# Refining a minibinder against a DUF3848 protein

The target was a DUF3848 domain-containing protein from Lachnospiraceae, possibly just one domain of it. Its binding site was mostly helical, with a hydrophobic patch beside an acidic stretch and a tyrosine-bearing loop.

Target sequence: MKEHFLDRLYGEYQAFRASVLGCPSAEIFDRCYEIDAVSNFYEILVEKAEVLSEDILGTLLQHKGILSNLYEVWLKKYDSSYSEMQQHVEEEIQKFVKE

Starting binder, 94 residues: PSEAERRRRLRQERIAFYKASVSIMLEDAESGDDREEVVDDIFAFFVYYRLLAAREGLPGFSPGRPVSRLTPEELAELEARYAPIVARARARLS

The binder's first helix lay across target F29, C32 and Y33, its second covered the patch around target V20 and I35, and its third reached target E43 and E47. All structures and binding effects described here were computed, not measured. Each trial mutated the best design so far, and its mutations were kept only if the prediction improved.

## Trial 1: S23G/R35Q

Binder S23, in helix 1, rested against target F29. Binder R35, in helix 2, touched target L21 and hydrogen-bonded to target S25 and the C23 backbone.

My read on the prediction for S23G/R35Q: probably a gain in affinity, so both were kept. G23 only grazed target F29, which now met binder L26. Q35 hydrogen-bonded to the target backbone at L21 and C23. A shorter, neutral amide may suit that exposed backbone, though either mutation could have supplied the gain.

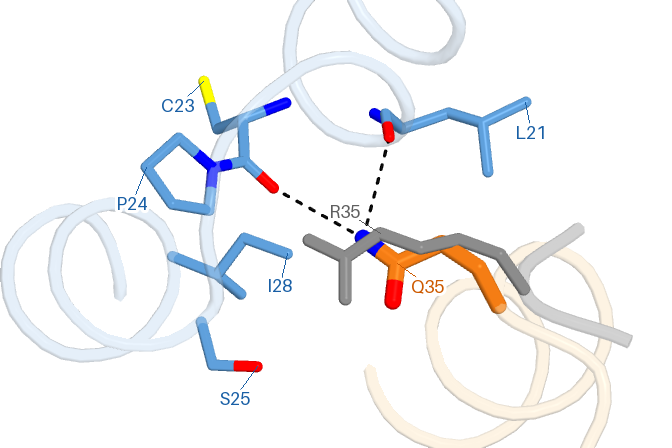
R35Q beside target L21, C23 and S25, with the old side chain gray, the new one orange and target residues blue. Dashes in these pictures mark polar contacts in a single prediction; the discussion ignores those that don't recur across predictions.

## Trial 2: R65E/T71S/E73A

Binder R65, in helix 3, formed a salt bridge with target E43 and lay against V46 and E47. Binder T71 and E73 had no lasting target contacts.

With R65E/T71S/E73A applied, binding was predicted to weaken sharply, and the set was dropped. E65 met target Y82 instead, while binder G60, F61 and P66 lost contacts. The target's acidic stretch plausibly repelled the new glutamate.

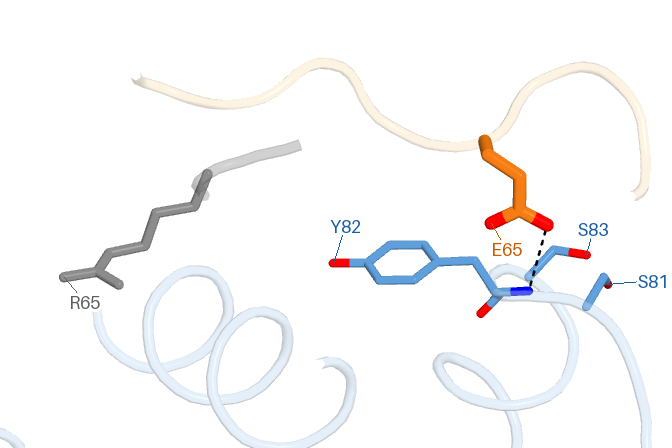
R65E near target S81, Y82 and S83, with the old binder laid onto the new pose.

## Trial 3: F43E/G60L

Binder F43, in helix 2, nestled among target Y13, F16, R17, V20 and I35. The binder's loop residue G60 shared a backbone hydrogen bond with target S83.

After F43E/G60L, predicted affinity was far lower, and neither was kept. The complex could not be modelled reliably, leaving the new contacts unknown. Burying a charge in a hydrophobic patch was probably costly, and leucine may also have strained the loop.

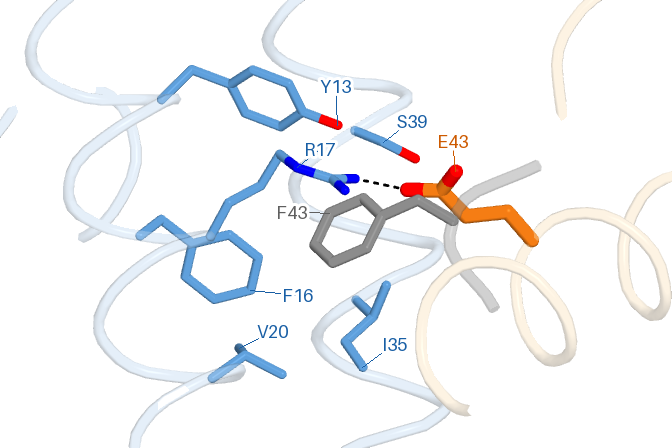
F43E with target Y13, F16, R17, V20 and I35.

## Trial 4: I15V/L26D

Both positions sat in binder helix 1, where I15 touched target Y33 and L26 touched target S25 and F29.

With I15V/L26D, the binder was expected to bind much less tightly, so the pair was discarded. No dependable binding arrangement emerged. Valine is smaller than isoleucine and aspartate is charged, so both may have removed hydrophobic cover from the target's aromatic rings.

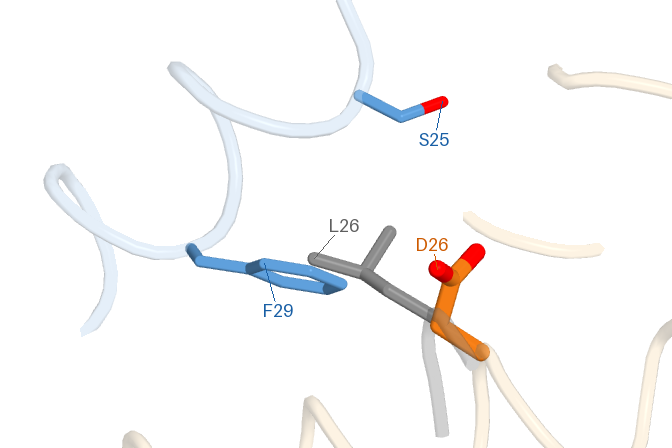
L26D with target S25 and F29.

## Trial 5: Q35R/G60S

Binder Q35 hydrogen-bonded to the target backbone at L21 and C23, and binder G60 did so at target S83.

The predicted affinity with Q35R/G60S trailed that of the best design so far, which stayed in place. R35 still touched target L21 but traded the backbone bonds for one to target S25. S60 made no lasting contact. Lost backbone bonds at either position could explain the decline.

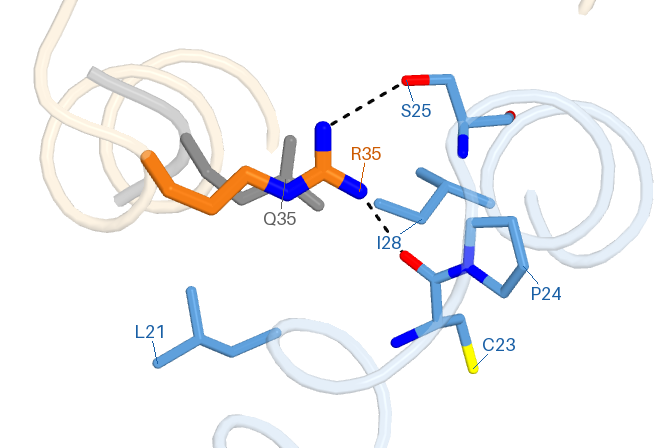
Q35R near target L21, C23 and S25.

## Trial 6: A4E/E36R

Binder A4, early in helix 1, had no stable target contact, and binder E36, in helix 2, only brushed target L21.

The prediction for A4E/E36R read as a probable gain in affinity, and both were carried forward. E4 reached target Y78, and R36 settled against target L21, although binder V39 lost target V20 and binder R69 lost a salt bridge to target E43. The longer side chains may have helped by adding packing at the edges of the site.

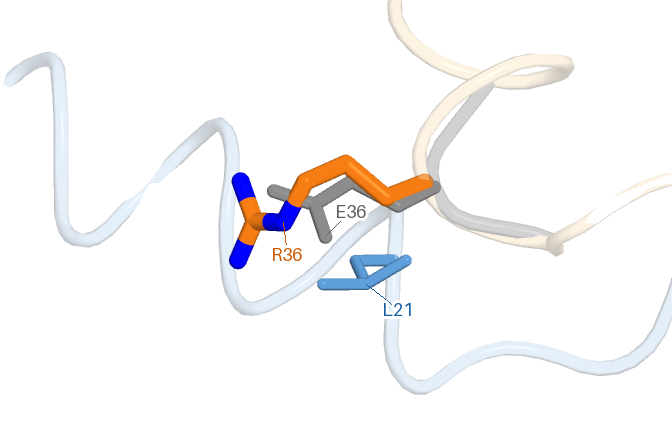
E36R beside target L21.

## Trial 7: R11E/L26F/R36E

Binder R11, in helix 1, lay against target Y33 and D79. Binder L26 touched target S25 and F29, and binder R36 touched target L21.

When R11E/L26F/R36E was applied, modelled binding weakened greatly, and all three were rejected. E11 kept target Y33 but lost D79, F26 exchanged target F29 for I28, and E36 still met target L21. Repulsion between binder E11 and target D79 was one plausible cause, but the three effects could not be separated.

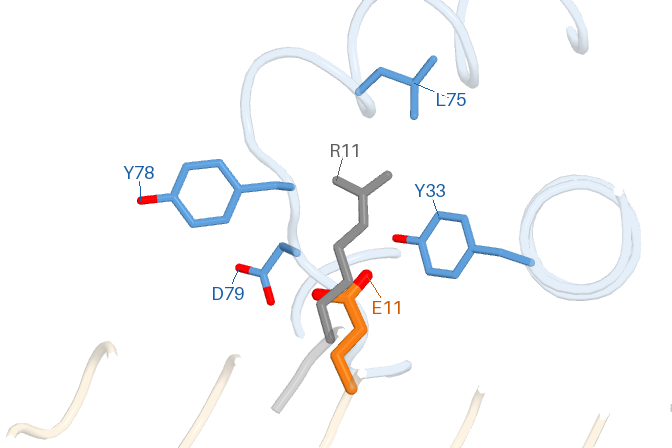
R11E among target Y33, Y78 and D79.

## Trial 8: Q12N/L26F

Binder Q12, in helix 1, made no persistent target contact, while binder L26 leaned on target S25 and F29.

After Q12N/L26F, computed affinity was much lower, and the pair was dropped. F26 touched target S25, I28 and F29, but the binder's G60 and F61 lost their hold on target S81 through S83. The bulky ring may have shifted the binder, gaining contact locally at a cost elsewhere.

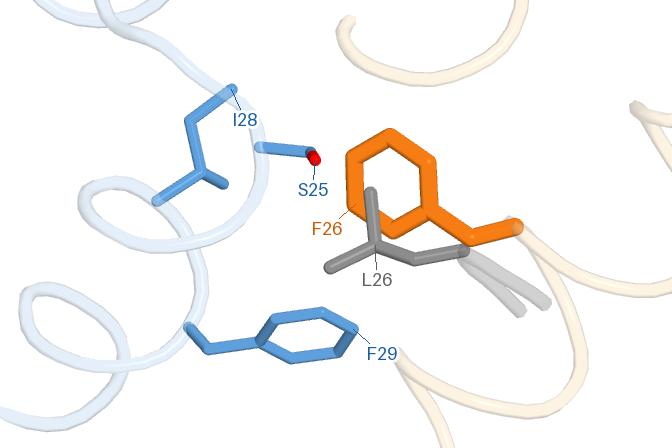
L26F against target S25, I28 and F29.

## Trial 9: R11L/F43M

Binder R11 contacted target Y33 and D79, and binder F43 filled the patch around target F16, V20 and I35.

With R11L/F43M, the binder was expected to bind far less tightly, and neither was retained. Its placement was too uncertain to assign contacts. Methionine is hydrophobic but may not replace a flat, rigid ring, while leucine gave up a positive charge near target D79.

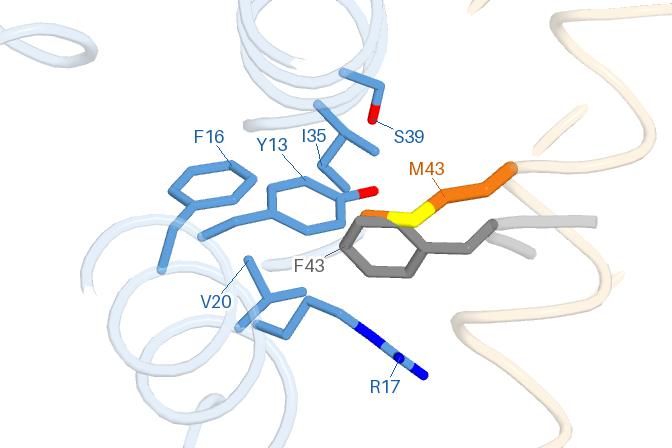
F43M with target Y13, F16, V20 and I35.

## Trial 10: L26M/D40N

Binder L26 sat against target S25 and F29. Binder D40, in helix 2, formed a salt bridge with target R17.

The affinity predicted for L26M/D40N fell far short of the best design so far, so both were set aside. M26 kept leucine's partners and added target I28, while N40 held target R17 through a hydrogen bond alone. Losing the charge pair probably hurt, though methionine's extra reach may also have fitted poorly.

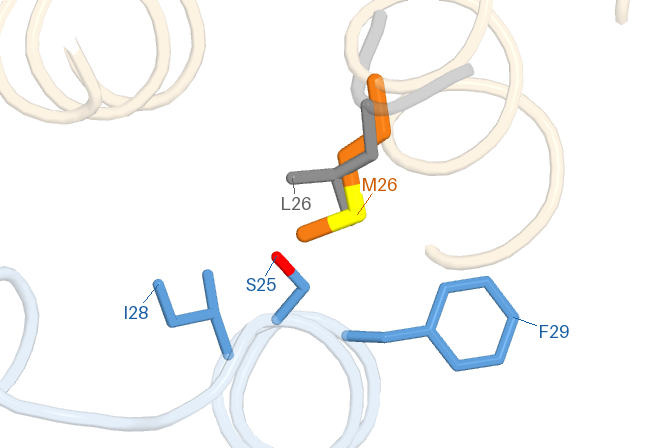
L26M beside target S25, I28 and F29.

## Trial 11: F46Y/R65P

Binder F46, in helix 2, pressed against target C32, I35 and D36. Binder R65 now touched target E47.

My read on the prediction for F46Y/R65P: probably a large loss in affinity, so neither was kept. Y46 moved to target S39, N40 and E43, hydrogen-bonding to N40, and P65 met target Y82. Binder Y18 lost its hydrogen bond to target D36. The added hydroxyl may have drawn the ring from its seat toward polar partners, though proline's share was unresolved.

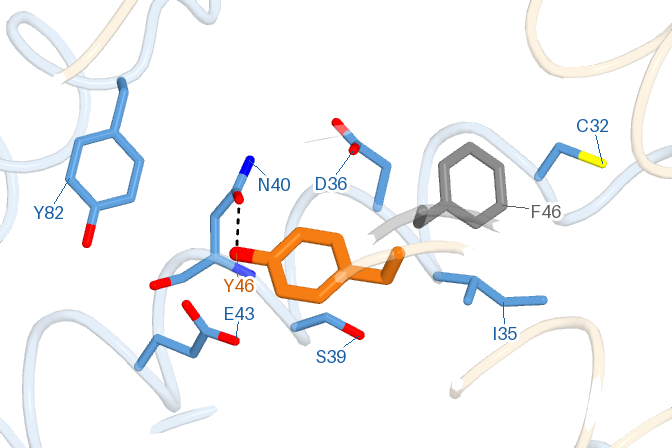
F46Y with target C32, I35, D36, N40 and E43.

## Trial 12: R14K/P66L/V67T

Binder R14, in helix 1, skimmed target D79 and S80. In binder helix 3, P66 touched target E43 and V67 had no regular partner.

With R14K/P66L/V67T applied, binding was predicted to strengthen, and all three were kept. K14 hydrogen-bonded to the target S80 backbone, L66 lay against target E43, and T67 brushed it. Binder R50 gained a salt bridge to that glutamate, and binder S62 met target Y82 as binder G60 and F61 lost contacts. The gain may reflect this wider resettling.

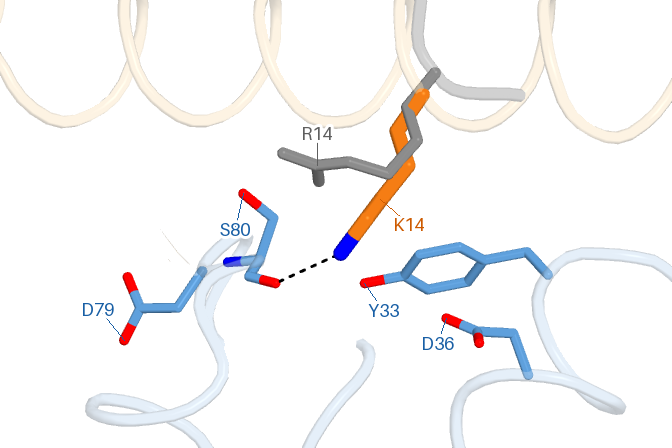
R14K near target Y33, D36, D79 and S80.

## Trial 13: F43Y/S68A

Binder F43 touched target Y13, F16, R17, V20 and I35. Binder S68, in helix 3, had no sustained contact.

After F43Y/S68A, predicted affinity was lower, and the pair was discarded. Y43 retained only target R17 and I35. The patch probably had little room for a polar hydroxyl, even on a ring of the same shape.

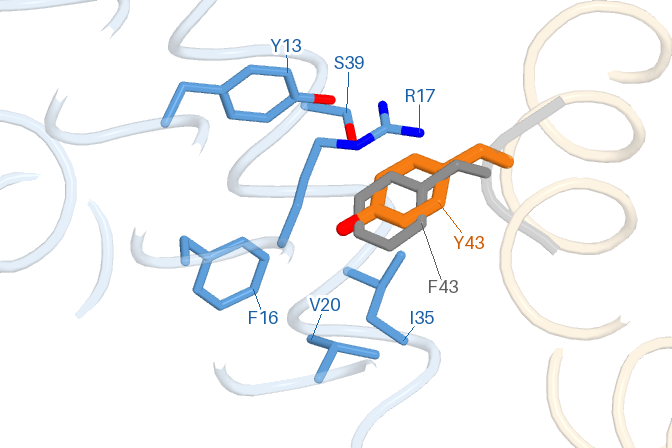
F43Y among target Y13, F16, R17, V20 and I35.

## Trial 14: L51V/R55K/R65P/I85V

Binder R65 touched target E47 and hydrogen-bonded to it through its own backbone. Binder L51 and R55, in helix 2, and I85, in helix 4, lacked stable target contacts.

With L51V/R55K/R65P/I85V, the binder was expected to bind more tightly, and all four were adopted. P65 rested on target E43 and E47, while the other three stayed off the interface. Binder R50 switched its salt bridge from target E43 to D36, and binder R11 gained a hydrogen bond to the target D79 backbone.

Proline may have steadied the start of helix 3, though indirect effects from the others were possible. Its acceptance here pointed to F46Y as the likelier problem in trial 11, although proline's neighbors had since changed.

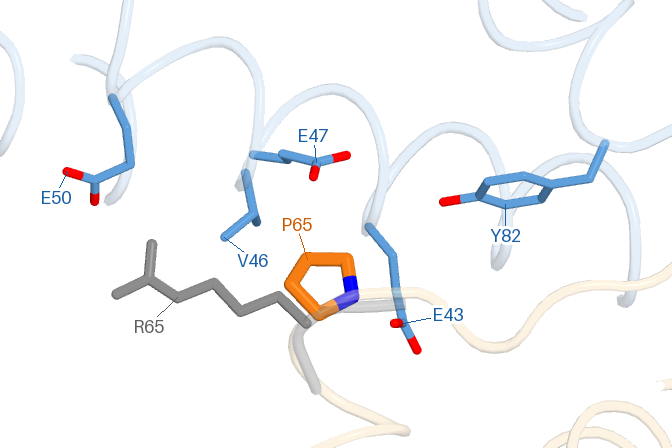
R65P beside target E43, V46 and E47.

## Trial 15: R8L/I15Y

In binder helix 1, R8 lay against target Y78 and I15 against target Y33.

The computed affinity with R8L/I15Y trailed that of the best design so far, and both were dropped. L8 scarcely reached target Y78. Y15 still touched target Y33, but binder R11 lost hydrogen bonds to that residue and to the target backbone at W74 and D79. The larger ring may have crowded this network.

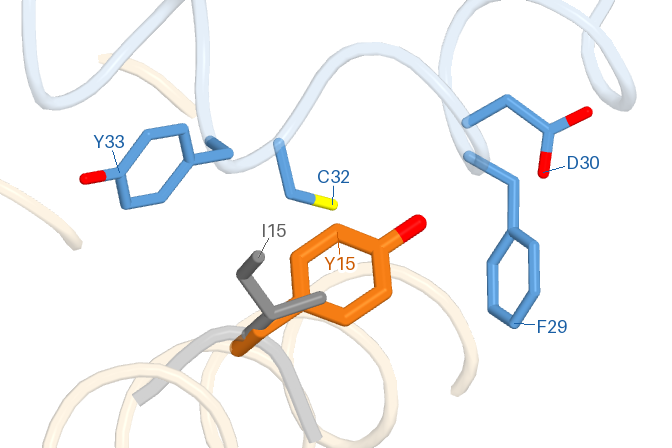
I15Y near target F29, C32 and Y33.

## Trial 16: D33A/Q35R/A54V/T71S

Binder Q35 hydrogen-bonded to the target backbone at L21 and C23. Binder D33 and T71, in loops, and A54, in helix 2, had no consistent target contacts.

The prediction for D33A/Q35R/A54V/T71S read as a probable loss in affinity, and none was kept. R35 bonded to target S25 and the C23 backbone but lacked the bond to L21, and the other three remained out of contact. Binder R11 and V39 also lost contacts. Together with trials 1 and 5, this suggested that glutamine fitted better here, although it was never tested alone.

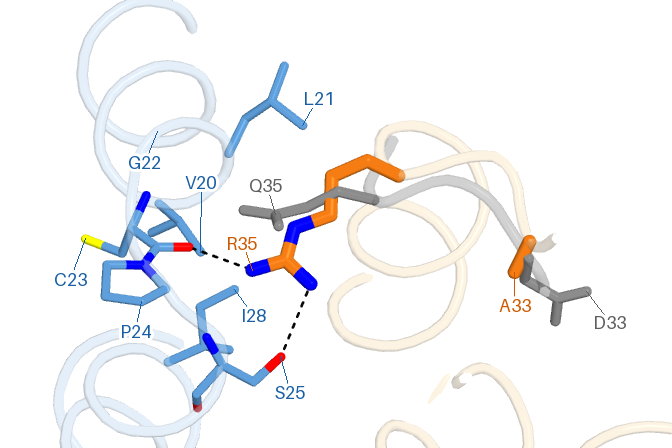
Q35R and D33A with target L21, C23 and S25.

## What this target wants from a binder

The overall best design came from trial 14 and was predicted to bind far better than the start. It carried A4E/R14K/S23G/R35Q/E36R/L51V/R55K/R65P/P66L/V67T/I85V.

Final binder: PSEEERRRRLRQEKIAFYKASVGIMLEDAESGDDQREVVDDIFAFFVYYRVLAAKEGLPGFSPGPLTSRLTPEELAELEARYAPVVARARARLS

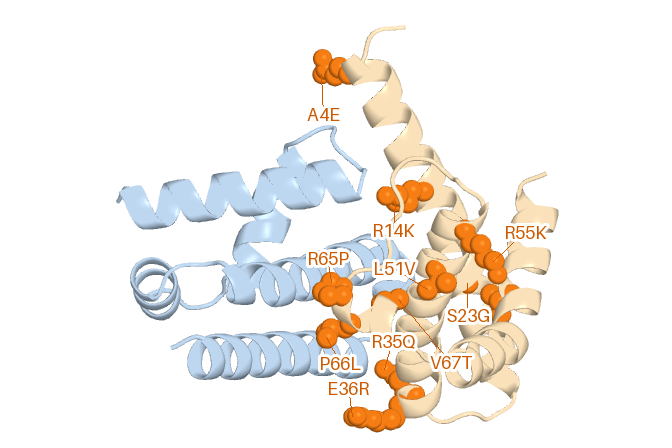
The final complex, with the target pale blue, the binder pale orange and side chains that differ from the start as orange spheres.

Mutations always came in groups, so single-position preferences remain inferences. The predictions favored a closely fitted hydrophobic center: binder F43 in the patch around target F16 and V20, binder F46 on target C32 and I35, binder L26 on target F29, and binder I15 on target Y33.

Around that center, they favored matched charges, with binder D40 facing target R17, binder R50 facing target D36, and binder R7 facing target D79 and E84. Hydrogen-bond donors at binder R11, K14 and Q35 engaged exposed target backbone, while binder P65, L66 and T67 gathered around target E43.

The predictions argued against replacing either central phenylalanine, even with tyrosine, and against charge or extra reach at binder position 26. They also disfavored designs with a neutral residue at binder position 40, arginine at 35, or glutamate at 11 or 65, where the target was already acidic.